# Fitting a Helical Minibinder to the Sheet of a UPF0237 Protein

An exposed β-sheet poses a mixed chemical problem: a binder must cover its nonpolar side chains without burying neighbouring polar groups that have no hydrogen-bond partner. On the bacterial UPF0237 protein DRQ17_07150, isoleucines lie among serine, threonine and glutamine, with a loop and a helix at the margins. All structures and binding effects described here are predicted by computation, and none is measured.

Target sequence: MKQGRAILTAIGIDRPGIVAGISTELANMGINILGISQTIVSEYFAMIMLLELKGASHDFETIKSRMERVGDNLGAKIILQKEEIFQFMHRI

Starting minibinder: MSKKEKIREFLKEFVKIFAEFNGFNEEDYEEIKEAVVEILKEGEDESSFSEYVDRLLDYLYSILYEKNN

This is the structural model for those sequences.
Amino acid sequence: MKQGRAILTAIGIDRPGIVAGISTELANMGINILGISQTIVSEYFAMIMLLELKGASHDFETIKSRMERVGDNLGAKIILQKEEIFQFMHRI
Amino acid sequence: MSKKEKIREFLKEFVKIFAEFNGFNEEDYEEIKEAVVEILKEGEDESSFSEYVDRLLDYLYSILYEKNN
């Protein structure tokens, strides 16, 4: 089953506390981070996380809205997408 | 580097890690790289970083949606 996984993408101006803010909110919701990749070019920041939602204390829509608000507070664009949207990629 | 050149380099690196995480094959990755070029060509010199990011994300999401339908 591919239930309970999601991909979080964060993009914005690089500044202290972006990763900590995102990670703290995820931890507060019981969400484990399975993988991280990030890049910084000049002042611009991007991070992509693979998340395990199976332990989460909230449903997906609540998690999505909370992370989007964290992004608003940090000046970063955050997009959260369920692993189910990637069913095509999982067939291989 | 100019602002637009900085954004170009960032978007190139971003799509690289985005493709890796989302499992894009080589053909899809080449298509995404071409989209970065087109978005930057269509943008004005005063276009903001947020404007380029929004256009790229709209495109990337549409590709992911099409691949799952």

The 69-residue binder meets the target through helices 1 and 3. Each design adds substitutions to the baseline, the best sequence up to that point, and is compared with it. Residues belong to the binder unless identified as the target's.

## Helices 1 and 3 against the sheet

The first design combines E9M and V53Y. E9, in helix 1, grazes target V41, while V53, in helix 3, rests on target I11. The pair is predicted to diminish binding sharply. M9 settles onto target V41 and Y53 adds target I79, but F49 and L57 lose contacts, suggesting that the tyrosine crowds its neighbours.

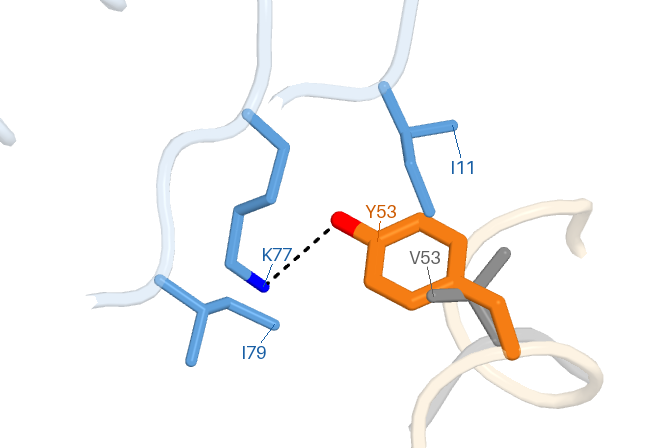
V53Y near target I11, K77 and I79, with the old binder overlaid on the new pose (old side chain gray, new orange, target residues blue). These views use one predicted model apiece and draw its polar contacts as dashes; a bond that most other predictions lack is treated as absent in the text.

The next design carries I7L, F49V and N68H. I7 touches target Y44, F49 covers target I11, G12, I13 and Y44, and N68 hydrogen-bonds to the target backbone at I85–F88. It underperforms badly in silico. V49 retains only target Y44, L7 scarcely reaches that ring, and H68 has no stable partner, so the damage may be shared.

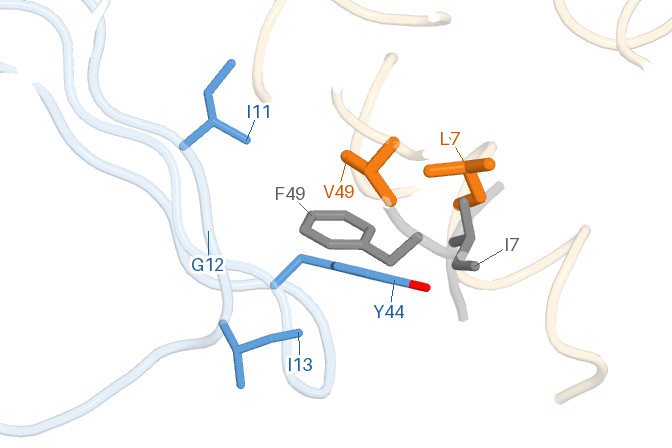
F49V and I7L beside target I11, G12, I13 and Y44.

E9D, G23E and L64Y alter the glutamate near target V41, a loop glycine without lasting contact, and a helix 3 leucine lying against target F86. Together they are expected to reduce affinity greatly. The binder shifts: Y64 disengages, E23 brushes target F86, M89 and H90, and F14 and F49 lose some packing. Added bulk or lost loop flexibility could be responsible.

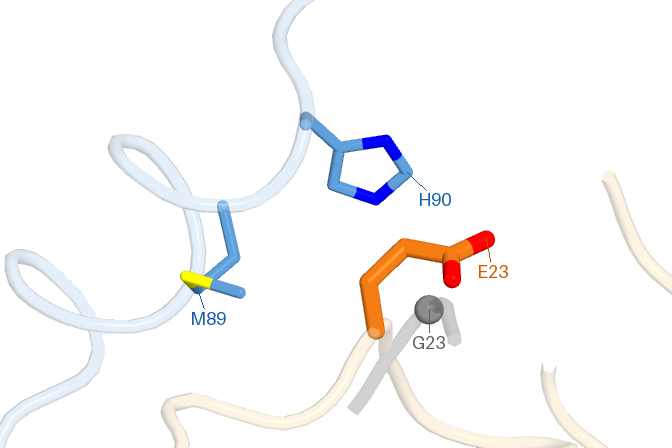
G23E with target M89 and H90.

F14P, I17T and N22D all fall in helix 1, where F14 covers target T9, I11, A46 and I48, I17 meets target S37, Q38 and I48, and N22 touches target F86. Predicted binding diminishes steeply, and the binder cannot be placed reliably. Proline, which removes both the ring and a backbone hydrogen-bond donor, is a likely contributor.

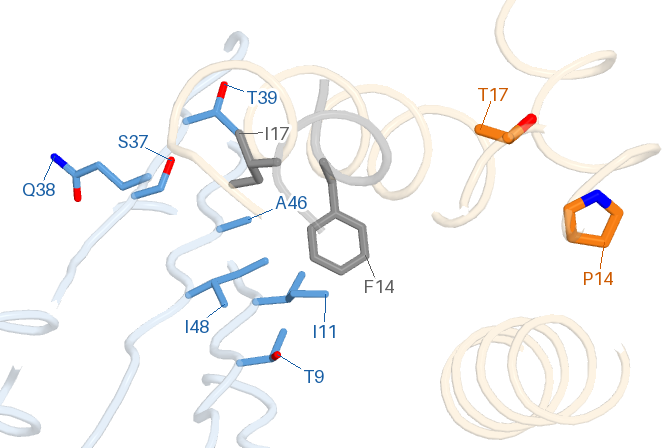
F14P and I17T overlaid on the earlier pose, near target T9, I11, S37 and I48.

K6R replaces a lysine that touches target S42 and forms a salt bridge with target E43; F10L replaces a ring set among target I11, V41, Y44, F45 and A46. This design underperforms in silico. R6 keeps the bridge, but L10 falls short of target I11, which points to the smaller side chain as a cost.

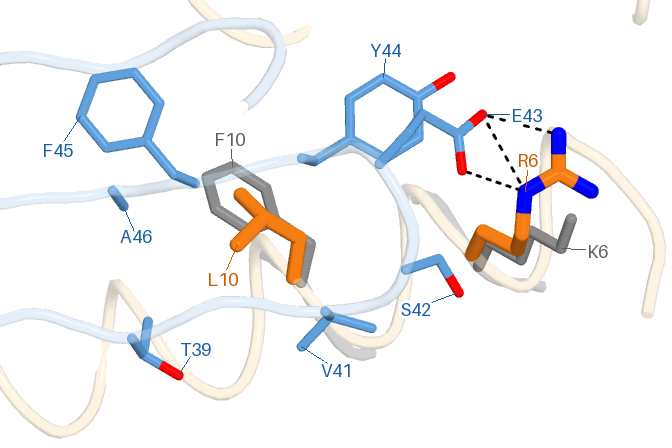
F10L and K6R among target V41, S42, E43, Y44, F45 and A46.

## The target's S37 strand and the surrounding surface

F21Y adds a hydroxyl to a helix 1 ring lying across target G35–S37 and I48–L50, while Y29L changes a helix 2 residue outside the interface. The pair is predicted to boost binding and becomes the baseline. Y21 packs less broadly but hydrogen-bonds to both the backbone and side chain of target S37. Satisfying those polar groups plausibly explains the gain, although Y29L may contribute indirectly.

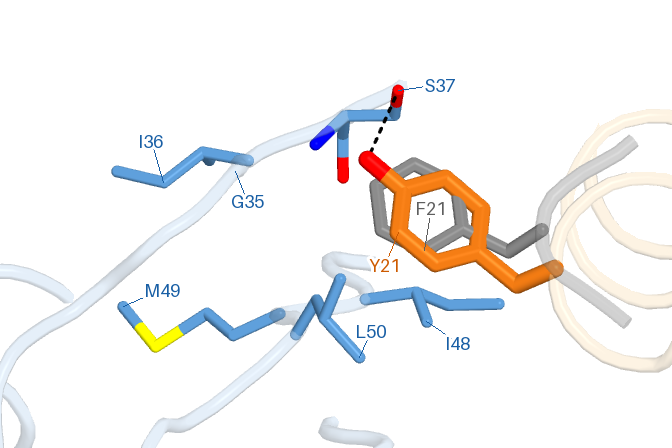
F21Y with target G35, I36, S37, I48, M49 and L50.

On this baseline, I17M changes the residue over target S37, Q38 and I48, while K3R and L64V change residues that only graze target Y44 and Q81, respectively. The combination is expected to reduce affinity. M17 extends to target T39, A46 and M47, but E13 loses target T39 and V64 is disengaged. A flexible methionine may fit less well than isoleucine despite touching more.

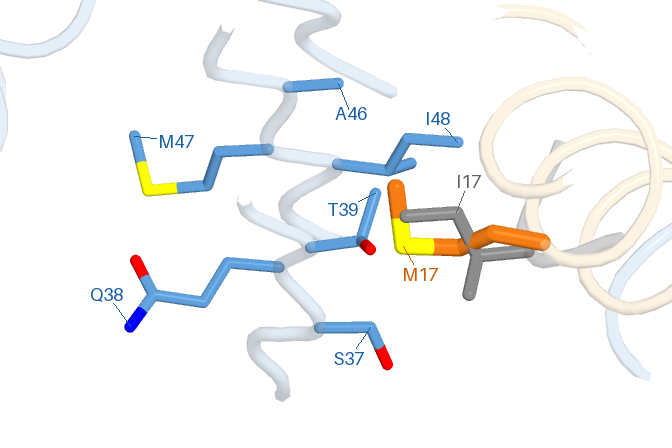
I17M against target S37, Q38, T39, A46, M47 and I48.

N22Y replaces an asparagine that now hydrogen-bonds to target Q81, and G43A alters a binder loop with no persistent target contact. In silico, the design underperforms. Y22 trades the hydrogen bond for packing against target I7 and F86; either this exchange or the stiffer loop could carry the cost.

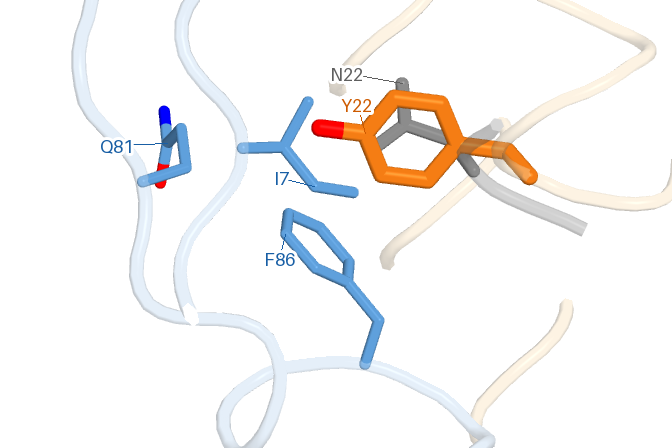
N22Y near target I7, Q81 and F86.

## The central nonpolar patch

F18V shortens a side chain resting on target I48, L57V shortens one touching target I11, K77 and I79, and E66L lies off the interface. The substitutions are predicted to diminish binding severely, and no dependable bound arrangement emerges. Valine is smaller and less suited to helices than either residue it replaces, so both packing and fold may suffer.

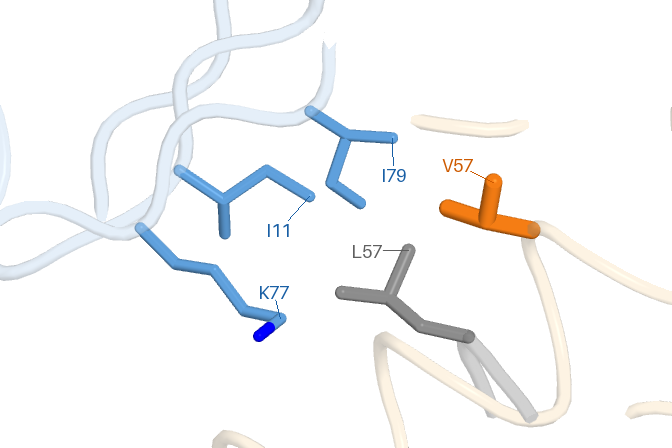
L57V beside target I11, K77 and I79.

E66L recurs with Y61N, which removes a helix 3 tyrosine that hydrogen-bonds to target T9 and lies against target I79 and Q81. Reduced affinity is expected. N61 loses the bond and only skims the other two residues, probably because it is too short, while L66 remains without a partner.

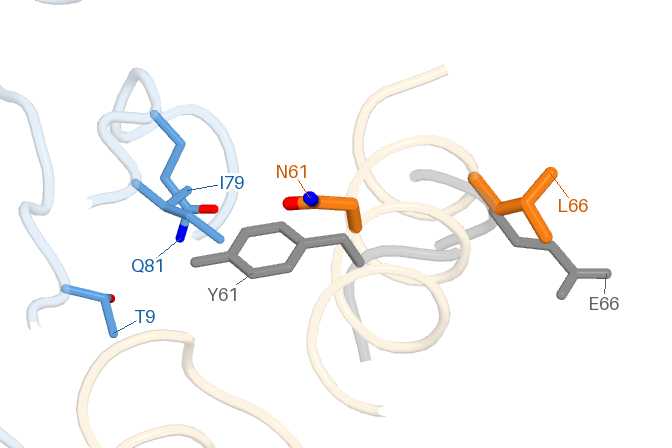
Y61N and E66L with target T9, I79 and Q81.

F10L, F14Y and F49L change three phenylalanines that converge on target I11. The result underperforms the baseline in silico. Y14 gains a hydrogen bond to target T9, but L10 loses target I11, L49 loses target I13, and Y21 loses its bond to the target S37 backbone. The new bond apparently cannot offset these changes.

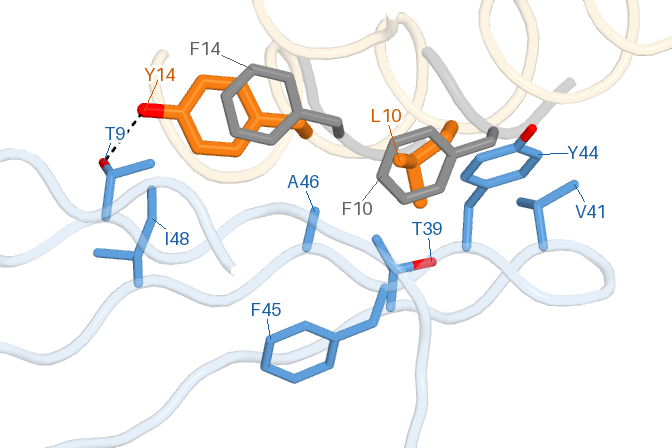
F10L and F14Y near target T9, T39, V41, Y44, A46 and I48.

F10L then joins F18L, over target I48, and N68V, whose asparagine now only brushes target F86 and M89. This set is expected to reduce affinity substantially. L18 keeps its contact and V68 has none, while the binder shifts and both L10 and F49 lose target I11. Shrinking two rings together may unseat helix 1.

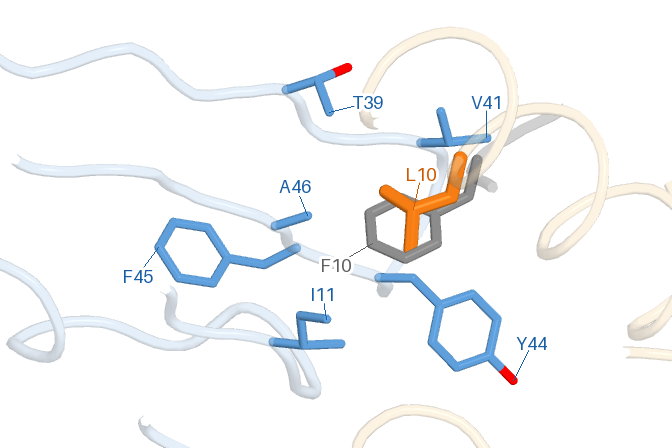
F10L with target I11, T39, V41, Y44, F45 and A46.

## Helix 1 and its polar partners

K6R returns, this time with V15I in helix 1 and F24L in the following loop. In the baseline K6 touches target S42 without a salt bridge, and the other two residues make no steady contact. The design outperforms in silico, and all three substitutions enter the baseline. R6 pairs with target E43, perhaps through its longer reach, though I15 and L24 could help within the binder. The earlier loss with K6R may therefore reflect F10L.

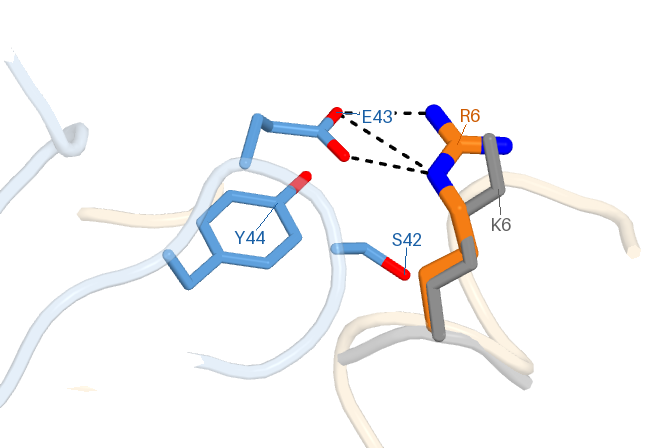
K6R beside target S42, E43 and Y44.

Another design combines K3R, at the fringe of target Y44, with N22Y, at the hydrogen bond to target Q81, and L40V, off the interface in helix 2. Predicted binding is essentially unchanged, and the baseline stays. Y22 again exchanges its bond for target I7 and F86, while N68 hydrogen-bonds to the target I85 backbone instead of packing there. Gains and losses may cancel.

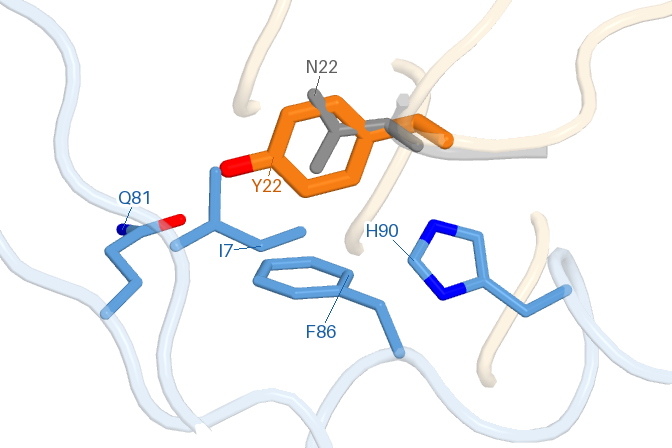
N22Y among target I7, Q81, F86 and H90.

N22Y is next accompanied by Y59W, away from the target, and L64V, at a leucine now resting on target F86. These substitutions are predicted to diminish binding. Y22 reaches target I7 and F86 while keeping the bond to target Q81, and V64 retains its contact. Apart from N68 leaving target I85, the contacts offer little explanation.

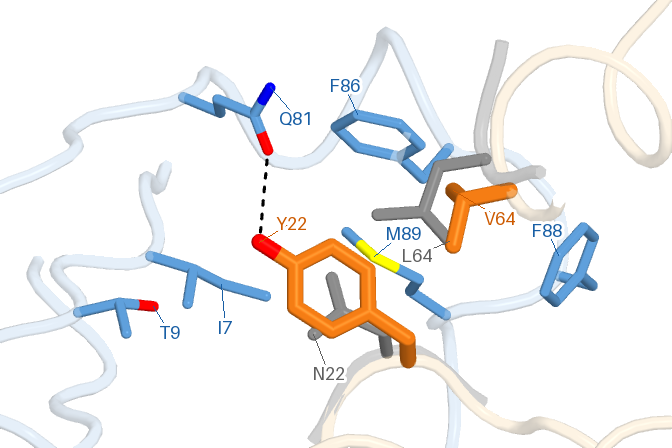
N22Y and L64V near target I7, Q81, F86, F88 and M89.

E9A, I17M and N22Y revisit the residues that graze target V41, cover target S37, Q38 and I48, and bond to target Q81. The combination underperforms in silico. M17 spreads out as before, Y22 exchanges its bond for packing, and Y21 loses its bonds to the target backbone at I36 and S37. Larger neighbours may be displacing Y21.

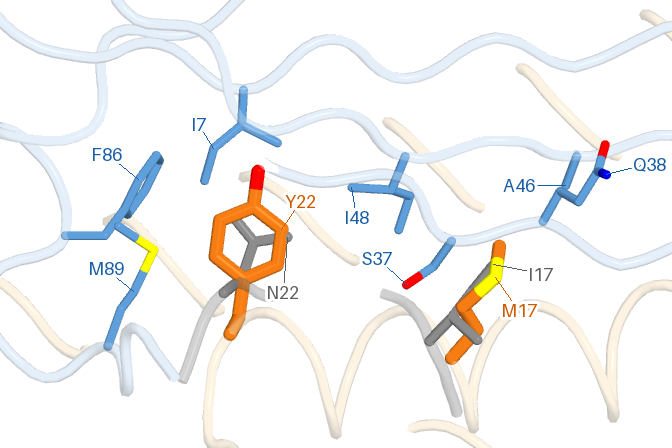
I17M and N22Y with target I7, S37, Q38, I48, F86 and M89.

E13D shortens a glutamate lying across target T39 and V41, and F14Y adds a hydroxyl over target T9, I11, A46 and I48. A large reduction in affinity is expected. D13 hydrogen-bonds to target T39 but leaves target V41, Y14 finds no target hydrogen bond, and F18 loses target I48. The hydroxyl may disturb a closely packed patch, although its effect is not isolated.

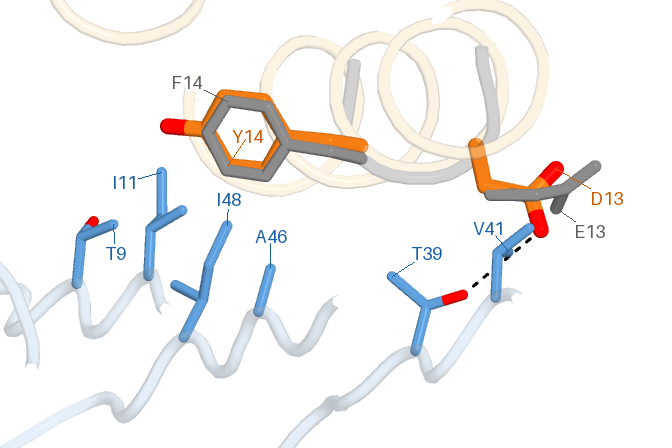
F14Y and E13D against target T9, I11, T39, V41, A46 and I48.

I17Q puts an amide over target S37, Q38 and I48, and N22K places a charge on the partner of target Q81. The design underperforms by a wide margin in silico. Q17 hydrogen-bonds to target S37 and T39, but Y21 loses its bonds to the target's I36 backbone and S37 side chain, and K22 exchanges target Q81 for target F86. Glutamine may compete with Y21 for the same strand.

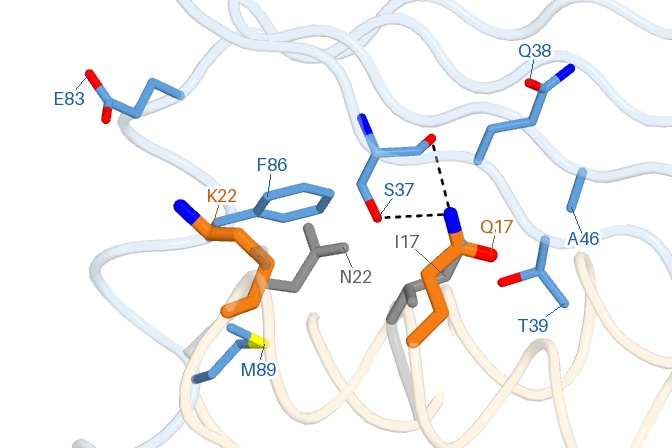
I17Q and N22K near target S37, Q38, T39, E83 and F86.

## The interface as a whole

The best design carries K6R, V15I, F21Y, F24L and Y29L, which together are predicted to boost binding over the start. Its interface is modelled with confidence.

Final sequence: MSKKERIREFLKEFIKIFAEYNGLNEEDLEEIKEAVVEILKEGEDESSFSEYVDRLLDYLYSILYEKNN

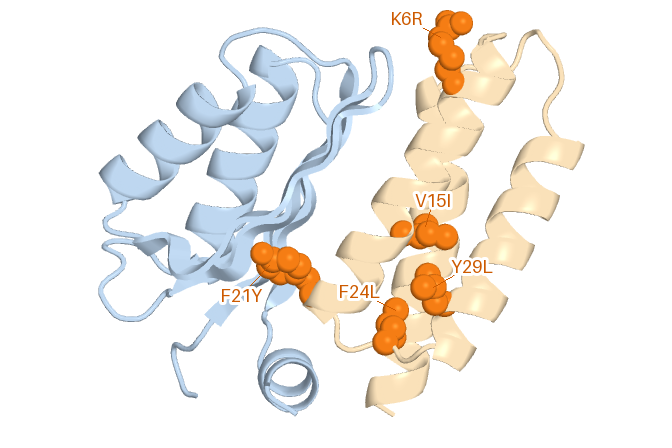
The final complex, with the target pale blue, the binder pale orange and the substituted side chains as orange spheres.

The predictions favor a nonpolar core over target I11, A46 and I48, built from phenylalanines at binder positions 10, 14, 18 and 49 and the aliphatic I17, V53 and L57. At the rim they favor tyrosine at 21 to hydrogen-bond with target I36 and S37, and arginine at 6 to pair with target E43. The best design also keeps N22 and Y61 against target Q81, D54 paired with target K77, and L64 and N68 on target F86.

Because substitutions always come in groups, individual preferences remain inferences. The predictions nevertheless argue against shrinking the core rings or Y61, enlarging V53, placing proline or tyrosine at 14, or making position 17 longer or polar. Tyrosine at 22 brings no evident benefit, and a new contact appears most useful when it leaves the core packing and existing hydrogen bonds in place.